# A nanobody against the Cetobacterium prevent-host-death protein

The starting design was a nanobody that sat mainly against the strands of its target, the prevent-host-death protein from Cetobacterium, using its CDR2 and CDR3 loops.

Target sequence: MAINKISMKDYNRFIENILNELEIGKRVNLLTFKRDRKVSIIKISNEKFAVEEDGFKQKKFDDLNRHQVVKLMDKLRDIEFPRSNMLHINRK

Starting nanobody: EVQLVESGGGLVQPGGSLRLSCAASGRTFSDHAMAWFRQAPGQEREFVAGISRDGDGTLYADSVRGRFTNSRDNSKNTLYLQMNSLRAEDTAVYYCAAGSESSSYFGSDDDEYAYWGQGTLVTVSS

Folding the sequences together gives this model.
């Protein structure tokens, strides 16, 4: 059974778990309660990811390693999820 | 907008090989992750292979892993599927698909692909 929502207290742990578990070609979406903002992580190849921001800003971040994803997702938490208490999780 | 045209299908004996091509129109081919899907008569469309925008990432359905190779040449706006060790169960119409310009997804969910070709028929038969 896959987790479909998280408390923001679990945000960092969830990101680490996703980076360990995400399959090549697949995507995880993190969405606000109203589903009006979204940040996504896509695994491109071993040790290569993309991140897609679709909220207050619309940006794509390519060619990221694991460490860069962790840092970026921490920054995007403050930009896109500043008042969120929870996030919906959607996997494709 | 991207227009996709598949070619290279035909009749081949079991154990044989074919190479499919998908020619894309437009200057934006390199912005699209790409995939191959196939549909046999009376069956649902199924994922065959996906490839990232730059070609570095690939994903294969279990049924074709080790036999098919998905590749792309962004300078020629063309996606390729090399199919080796063909079996009767590979008989299907093969479709080329492209993601939207904003997406890096190249997995098995066909709803994620915005642009589709008309298909090319592959028949594997004695």
């Amino acid at each position: 059974m896959a987790i479909n929502k998280i408390s923001m207290k679990d945000y960092n742990r969830f990101i680490e778990n996703i980076l360990n578990e995400l399959e090549i070609g697949k995507r995880v979406n993190l969405l606000t309660f109203k589903r009006d903002r979204k940040v996504s992580i896509i695994k491109i190849s071993n040790e290569k990811f993309a991140v897609e921001e679709d909220g207050f800003k619309q940006k794509k971040f390519d060619d990221l390693n694991r460490h860069q994803v962790v840092k970026l997702m921490d920054k995007l938490r403050d930009i896109e999820f500043p008042r969120s208490n929870m996030l919906h999780i959607n996997r494709k | 907008e991207v227009q996709l045209v598949e070619s290279g299908g035909g009749l081949v004996q079991p154990g044989g090989s074919l190479r499919l091509s998908c020619a894309a129109s437009g200057r934006t081919f390199s912005d699209h992750a790409m995939a191959w899907f196939r549909q046999a008569p009376g069956q649902e469309r199924e994922f065959v292979a996906g490839i990232s925008r730059d070609g570095d990432g690939t994903l294969y359905a279990d049924s074709v892993r080790g036999r098919f190779t998905n590749s792309r040449d962004n300078s020629k706006n063309t996606l390729y599927l090399q199919m080796n060790s063909l079996r009767a169960e590979d008989t299907a119409v093969y479709y080329c698909a492209a993601g939207s310009e904003s997406s890096s997804y190249f997995g098995s969910d066909d709803d994620e692909y915005a642009y589709w070709g008309q298909g090319t028929l592959v028949t594997v038969s004695s």

Residues are numbered sequentially along each chain, without an antibody scheme. All structures and changes in binding described here were computed, and none was measured.

In CDR3, Phe106 lay against target Ile24, Gly25 and Ile44, and Tyr105 against target Arg27 and Lys92. Their neighbours supplied hydrogen bonds, while binder Asp109 and Glu112 formed salt bridges. In CDR2, Asp54 and Asp56 paired with target Lys48, and binder Arg53 with target Asp62. Each round made one or two swaps in the best design so far, called the template, and was judged against it.

## The salt bridges and the edge of CDR2

Round 1 combined D56Q in CDR2 with E112W in CDR3 and was far inferior by the score. Binder Asp56 had paired with target Lys48, and binder Glu112 with target Arg27 and Lys92. The variant could not be placed reliably, so its contacts were unknown. Removing negative charge opposite these basic residues was a likely cost, though neither swap was tested alone.

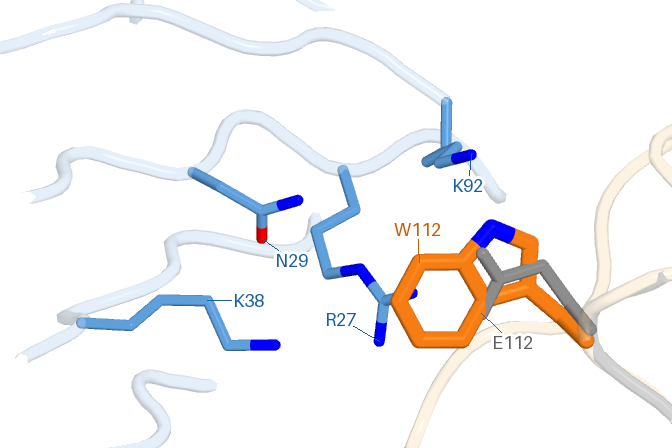
E112W laid onto the template's pose, with the old side chain gray, the new one orange, and target Arg27, Asn29, Lys38 and Lys92 blue. The close-ups each come from a single predicted structure, whose polar contacts are dashed; a bond that most other predictions lack is treated as absent in the text.

In round 2, G57D and E101P gave a far inferior design. Binder Gly57 had grazed target Ile44 and Ser45, and binder Glu101 had made a backbone hydrogen bond to target Lys60. No dependable pose emerged. Glycine permits unusual backbone angles and proline restricts them, so either swap may have distorted its loop.

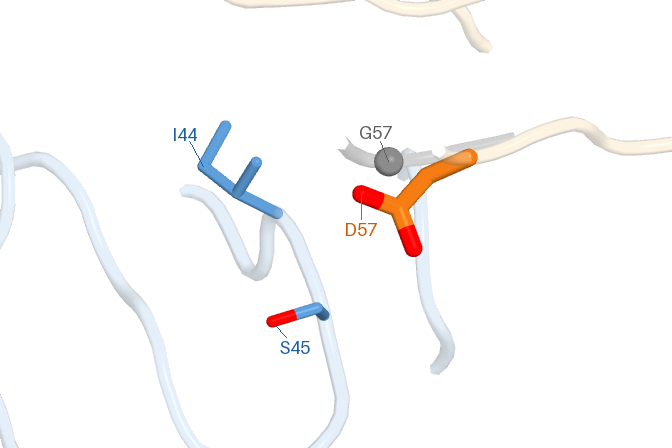
G57D beside target Ile44 and Ser45.

## The middle of CDR3

Y105I and F106I came together in round 3, and the score put the result far below the template. The binder's two rings had rested on the target, one on Arg27 and Lys92, the other on Ile24, Gly25 and Ile44. With isoleucines, the binding position became uncertain. Isoleucine is hydrophobic but branches close to the backbone, and it probably could not reproduce a ring's broad, flat surface.

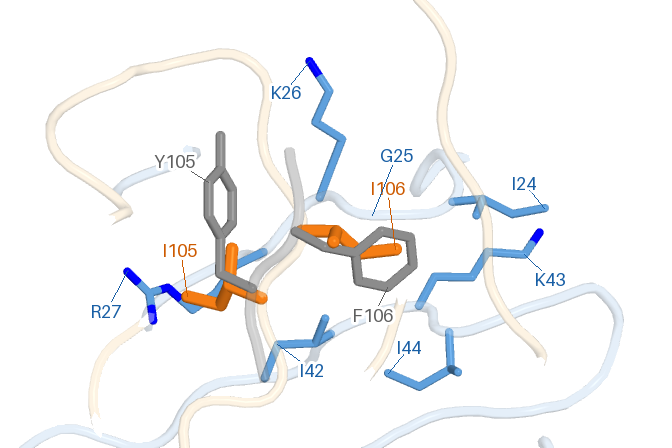
Y105I and F106I on the template's pose, among target residues including Ile24, Gly25, Arg27 and Ile44.

Round 4 tried S102Y, which was about level by the score and was not kept. Binder Ser102 had only skimmed target Glu52 and Lys60, and tyrosine did the same. The larger side chain apparently found no useful extra surface.

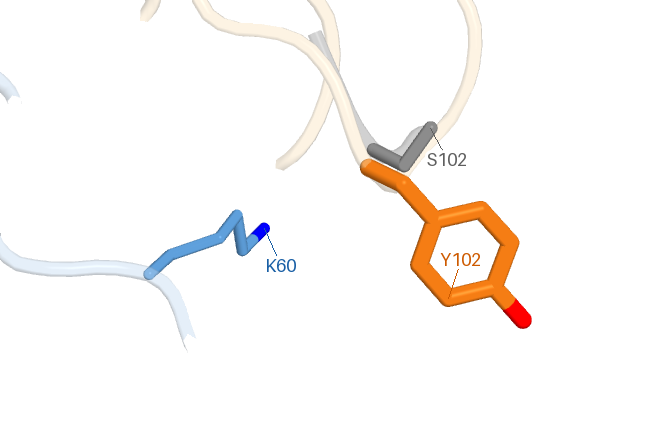
S102Y near target Lys60.

The single swap of round 5, F106L, proved far inferior. Binder Phe106 had covered target Ile24, Gly25 and Ile44, whereas the leucine variant found no convincing position. Because this swap stood alone, it showed that hydrophobic character was insufficient here. Target Gly25 has no side chain, and a ring may be better able to span the surface around it.

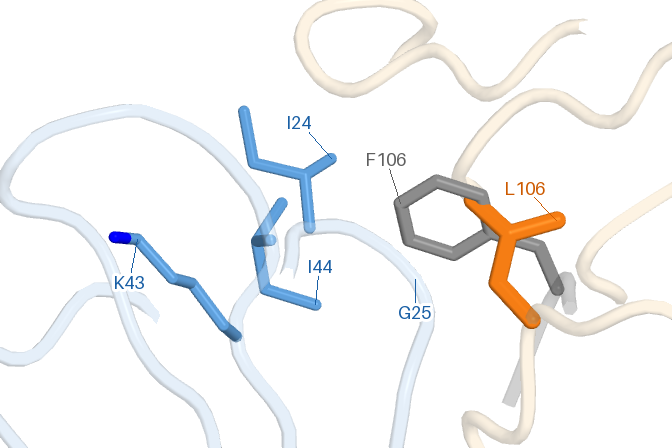
F106L overlaid on the template's pose, with target Ile24, Gly25, Lys43 and Ile44.

Round 6 paired S104I with F106Y and was also far inferior by the score. Binder Ser104 had leaned on target Ile42 and hydrogen-bonded to target Glu52, and isoleucine removed its hydroxyl. Tyrosine kept the ring at binder position 106 but brought a polar group toward target Ile24 and Ile44. Either mismatch could have mattered, and there was no trustworthy pose to distinguish them.

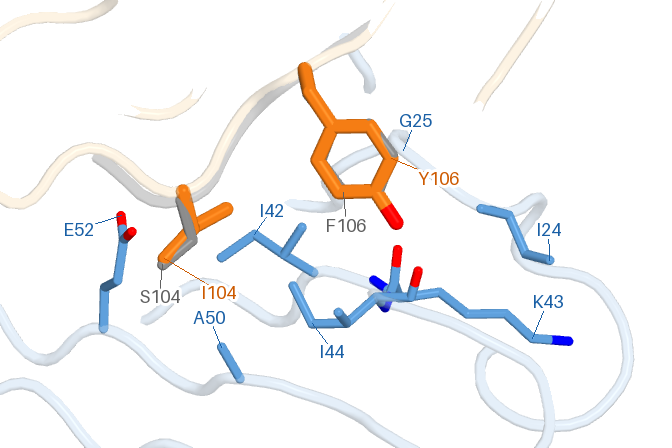
S104I and F106Y on the template's pose, with target residues including Ile24, Ile42, Ile44 and Glu52.

With Y105R and F106Y, round 7 came out far inferior. Binder Tyr105 had lain along target Arg27 and Lys92, where an arginine would be expected to meet repulsion. The new contacts could not be established, and the added hydroxyl at binder position 106 remained an equally possible cause.

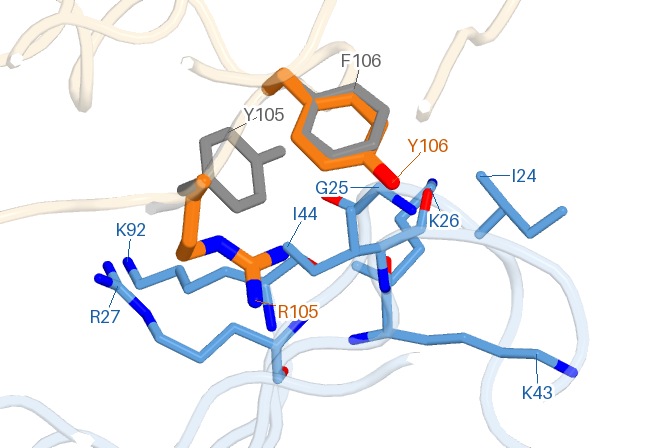
Y105R and F106Y on the template's pose, facing target Ile24, Arg27, Ile44 and Lys92.

## CDR2 and the flanks of the aromatic pair

Round 8 made D54S and G57S, both in CDR2, and the design was inferior by the score. Binder Asp54 had formed a salt bridge with target Lys48, and binder Gly57 had lightly met target Ile44 and Ser45. The variant's placement was uncertain. It gave up both a charge and a flexible glycine, so the result did not establish that the salt bridge was needed.

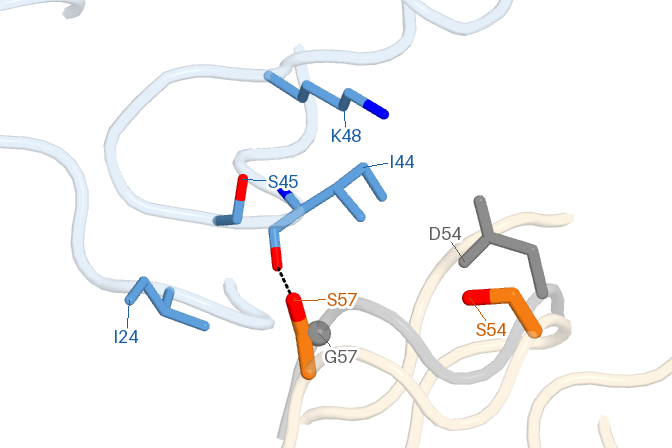
G57S and D54S with target Ile24, Ile44, Ser45 and Lys48.

S52D and Y105F, in round 9, produced a far inferior variant. Binder Ser52 had just reached target Ile44, a hydrophobic neighbour poorly suited to aspartate's charge. Phenylalanine preserved the binder ring that had met target Arg27 and Lys92 but dropped its hydroxyl. Without a reliable pose, the loss could not be assigned to either change.

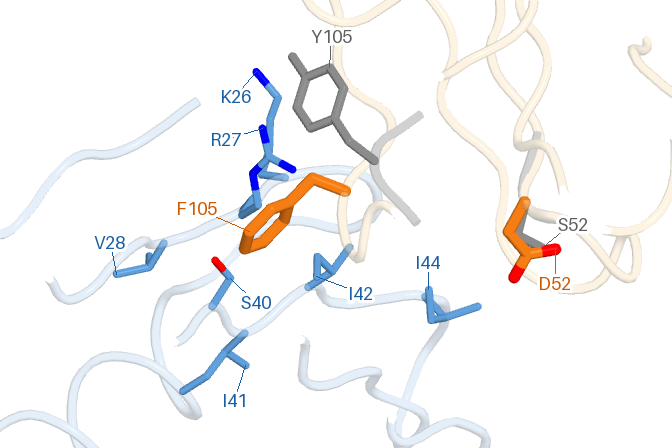
Y105F and S52D laid onto the template's pose, near target residues including Lys26, Arg27, Ile42 and Ile44.

Round 10 joined G57D to S103T, and the score rated it far inferior. Binder Ser103 had hydrogen-bonded to target Arg27, which threonine could in principle still do, although no clear pose was found. Suspicion fell more on the aspartate, which put bulk and charge beside target Ile44 and had also been present in round 2.

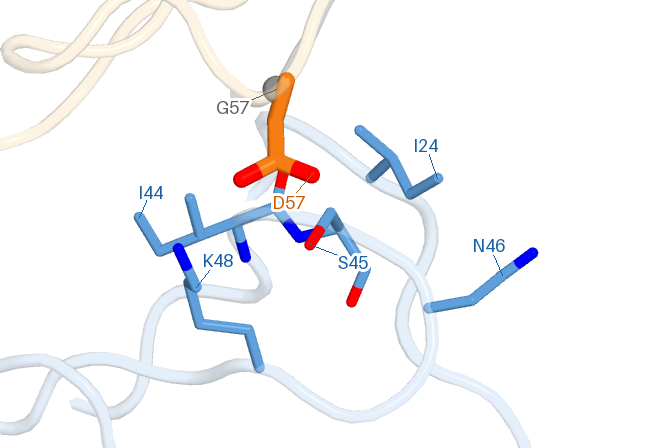
G57D on the template's pose, with target Ile24, Ile44, Ser45, Asn46 and Lys48.

In round 11, D54H with G107T was inferior to the template. Binder Asp54 had paired with target Lys48, while binder Gly107 had shared a hydrogen bond with target Gly25, backbone to backbone. The variant's contacts were unresolved. A branched threonine may have disfavoured the loop shape behind that bond, but its effect was not separated from the histidine's.

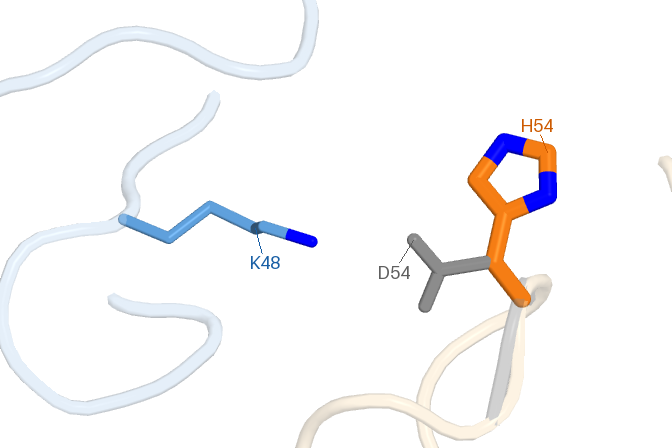
D54H overlaid on the template's pose beside target Lys48.

## Polar contacts around target Lys92 and Arg27

Round 12 introduced T58I in CDR2 and D109S in CDR3, and the design was superior by the score. Binder position 58 only brushed target Ile24, as threonine or as isoleucine. Binder Asp109 had formed a salt bridge with target Lys92, which serine scarcely reached. These contacts did not explain the gain, though the bridge may have been dispensable because binder Glu112 had also paired with that lysine. Both swaps entered the template.

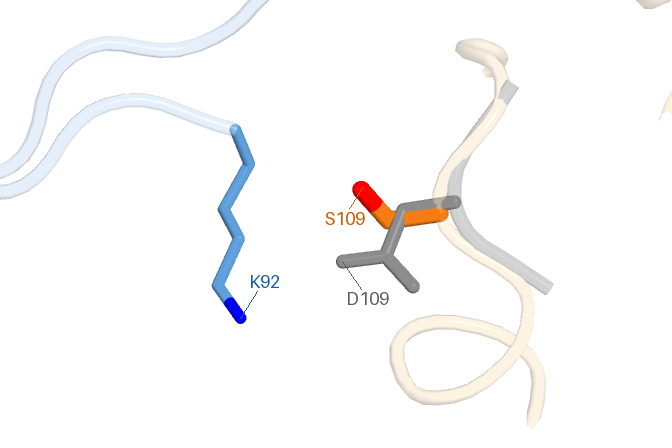
D109S beside target Lys92.

S103T by itself, in round 13, was superior to the new template and was carried forward. Binder Ser103 had hydrogen-bonded to target Arg27, and threonine kept that bond while adding one to target Glu52. Its methyl group may have steadied the hydroxyl in a useful orientation. This pointed further toward G57D as the trouble in round 10, although the template had changed in between.

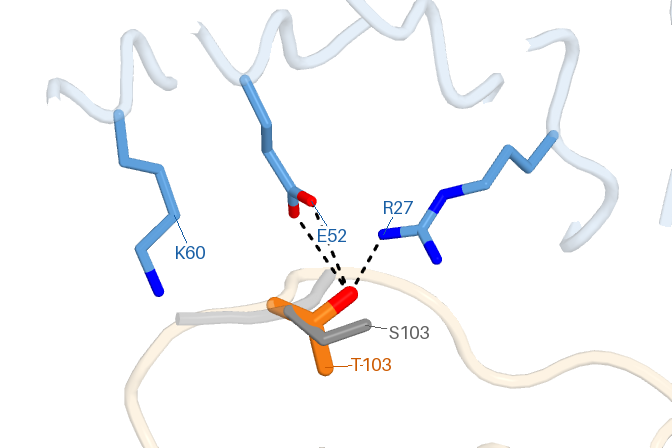
S103T with target Arg27, Glu52 and Lys60.

## The charges of CDR2 and the hydrophobic patch

Round 14 tested R53Y, which was far inferior by the score. Binder Arg53 had formed a salt bridge with target Asp62 despite lying near the positive charge of target Lys60. Neutral tyrosine would remove both attraction and repulsion, and the variant had no well-defined pose. The attraction appeared to matter more.

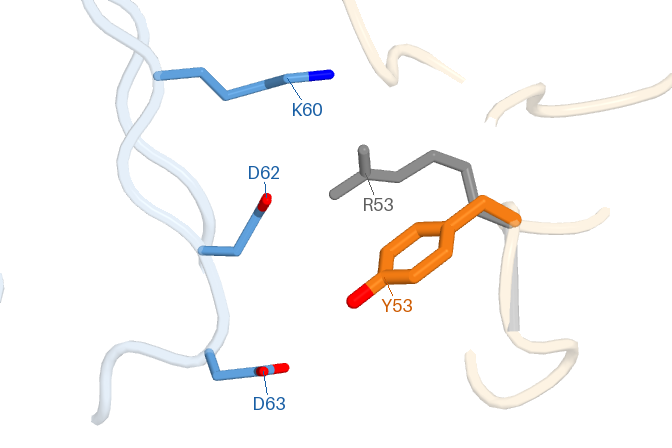
R53Y on the template's pose, with target Lys60, Asp62 and Asp63.

The swaps of round 15 were D56E and F106L, and the outcome was far inferior. Binder Asp56 had both nestled against target Lys48 and paired with its charge, and glutamate offered the same charge on a longer arm. The complex could not be modelled with confidence. Taking the ring from target Ile24, Gly25 and Ile44 had been enough for a large loss in round 5, so little could be concluded about glutamate.

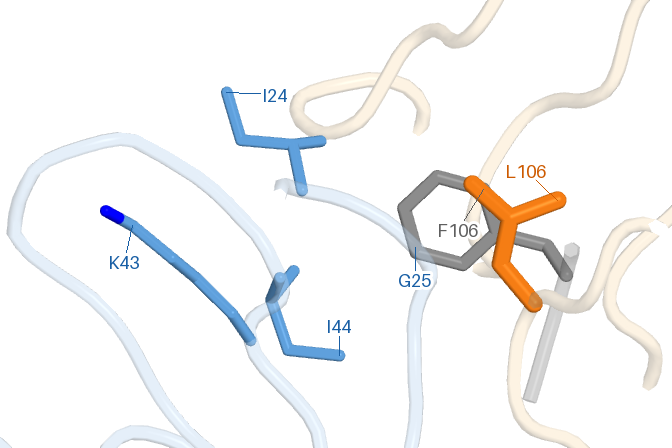
F106L laid onto the template's pose against target Ile24, Gly25, Lys43 and Ile44.

R53D, in round 16, left the design far inferior by the score. Where arginine had paired with target Asp62, the binder now offered a short acid, and no credible pose resulted. Any attraction to target Lys60 evidently failed to compensate. Together with round 14, this suggested a need for a long, positive side chain.

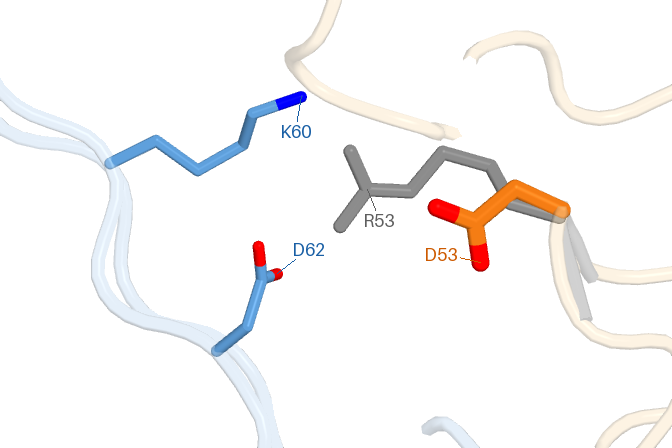
R53D on the template's pose near target Lys60 and Asp62.

Round 17 combined D54R with S102K and was superior by the score, so both were kept. Binder Asp54 had paired with target Lys48 while sitting near the like charge of target Asp63. Arginine reversed the arrangement, pairing with Asp63 while sitting near Lys48. Binder Lys102, like the serine before it, made only glancing contact with target Glu52 and Lys60. The exchange of partners was a plausible source of the gain, but neither swap was isolated.

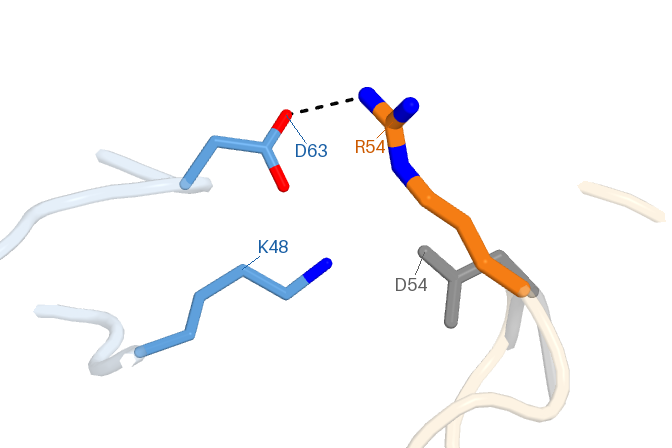
D54R with target Lys48 and Asp63.

## The whole interface

The best design carried D54R, T58I, S102K, S103T and D109S. It was far superior to the start by the score, and its interface was predicted with confidence.

Final nanobody: EVQLVESGGGLVQPGGSLRLSCAASGRTFSDHAMAWFRQAPGQEREFVAGISRRGDGILYADSVRGRFTNSRDNSKNTLYLQMNSLRAEDTAVYYCAAGSEKTSYFGSSDDEYAYWGQGTLVTVSS

In this model, binder Arg53 paired with both Asp62 and Asp63 of the target, and binder Asp111 joined binder Glu112 at target Lys92.

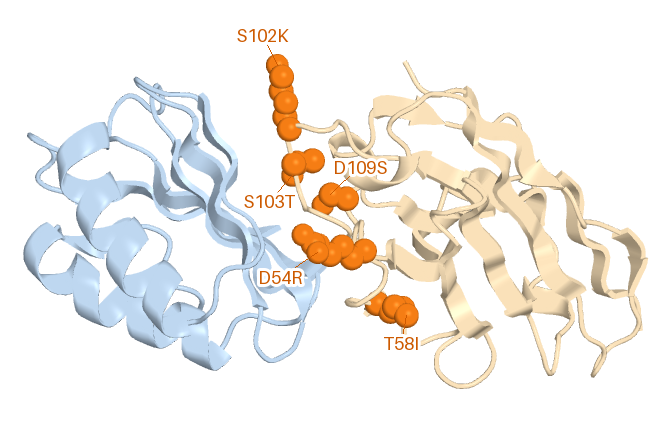
The final complex, with the target pale blue, the binder pale orange and the side chains changed from the start as orange spheres.

The predictions favored a binder with phenylalanine at position 106, covering target Ile24, Gly25 and Ile44, and arginine at position 53, facing the target's acidic loop. Single swaps supported both, as they did threonine at binder position 103, which linked target Arg27 and Glu52.

Paired swaps gave less direct support for keeping binder Tyr105 against target Arg27 and Lys92, acids at binder positions 56 and 112 opposite the target's basic residues, and binder Glu101, Ser104 and Gly107 for their backbone hydrogen bonds. Binder position 102 was tolerant, and the acids at binder positions 54 and 109 could give way to arginine and serine.

The clearest things to avoid in the binder were leucine in place of the ring at 106 and the loss of arginine at 53, with a side chain at Gly57 also suspect. Predicted binding was best when the aromatic centre stayed intact and the mostly polar residues around it were adjusted.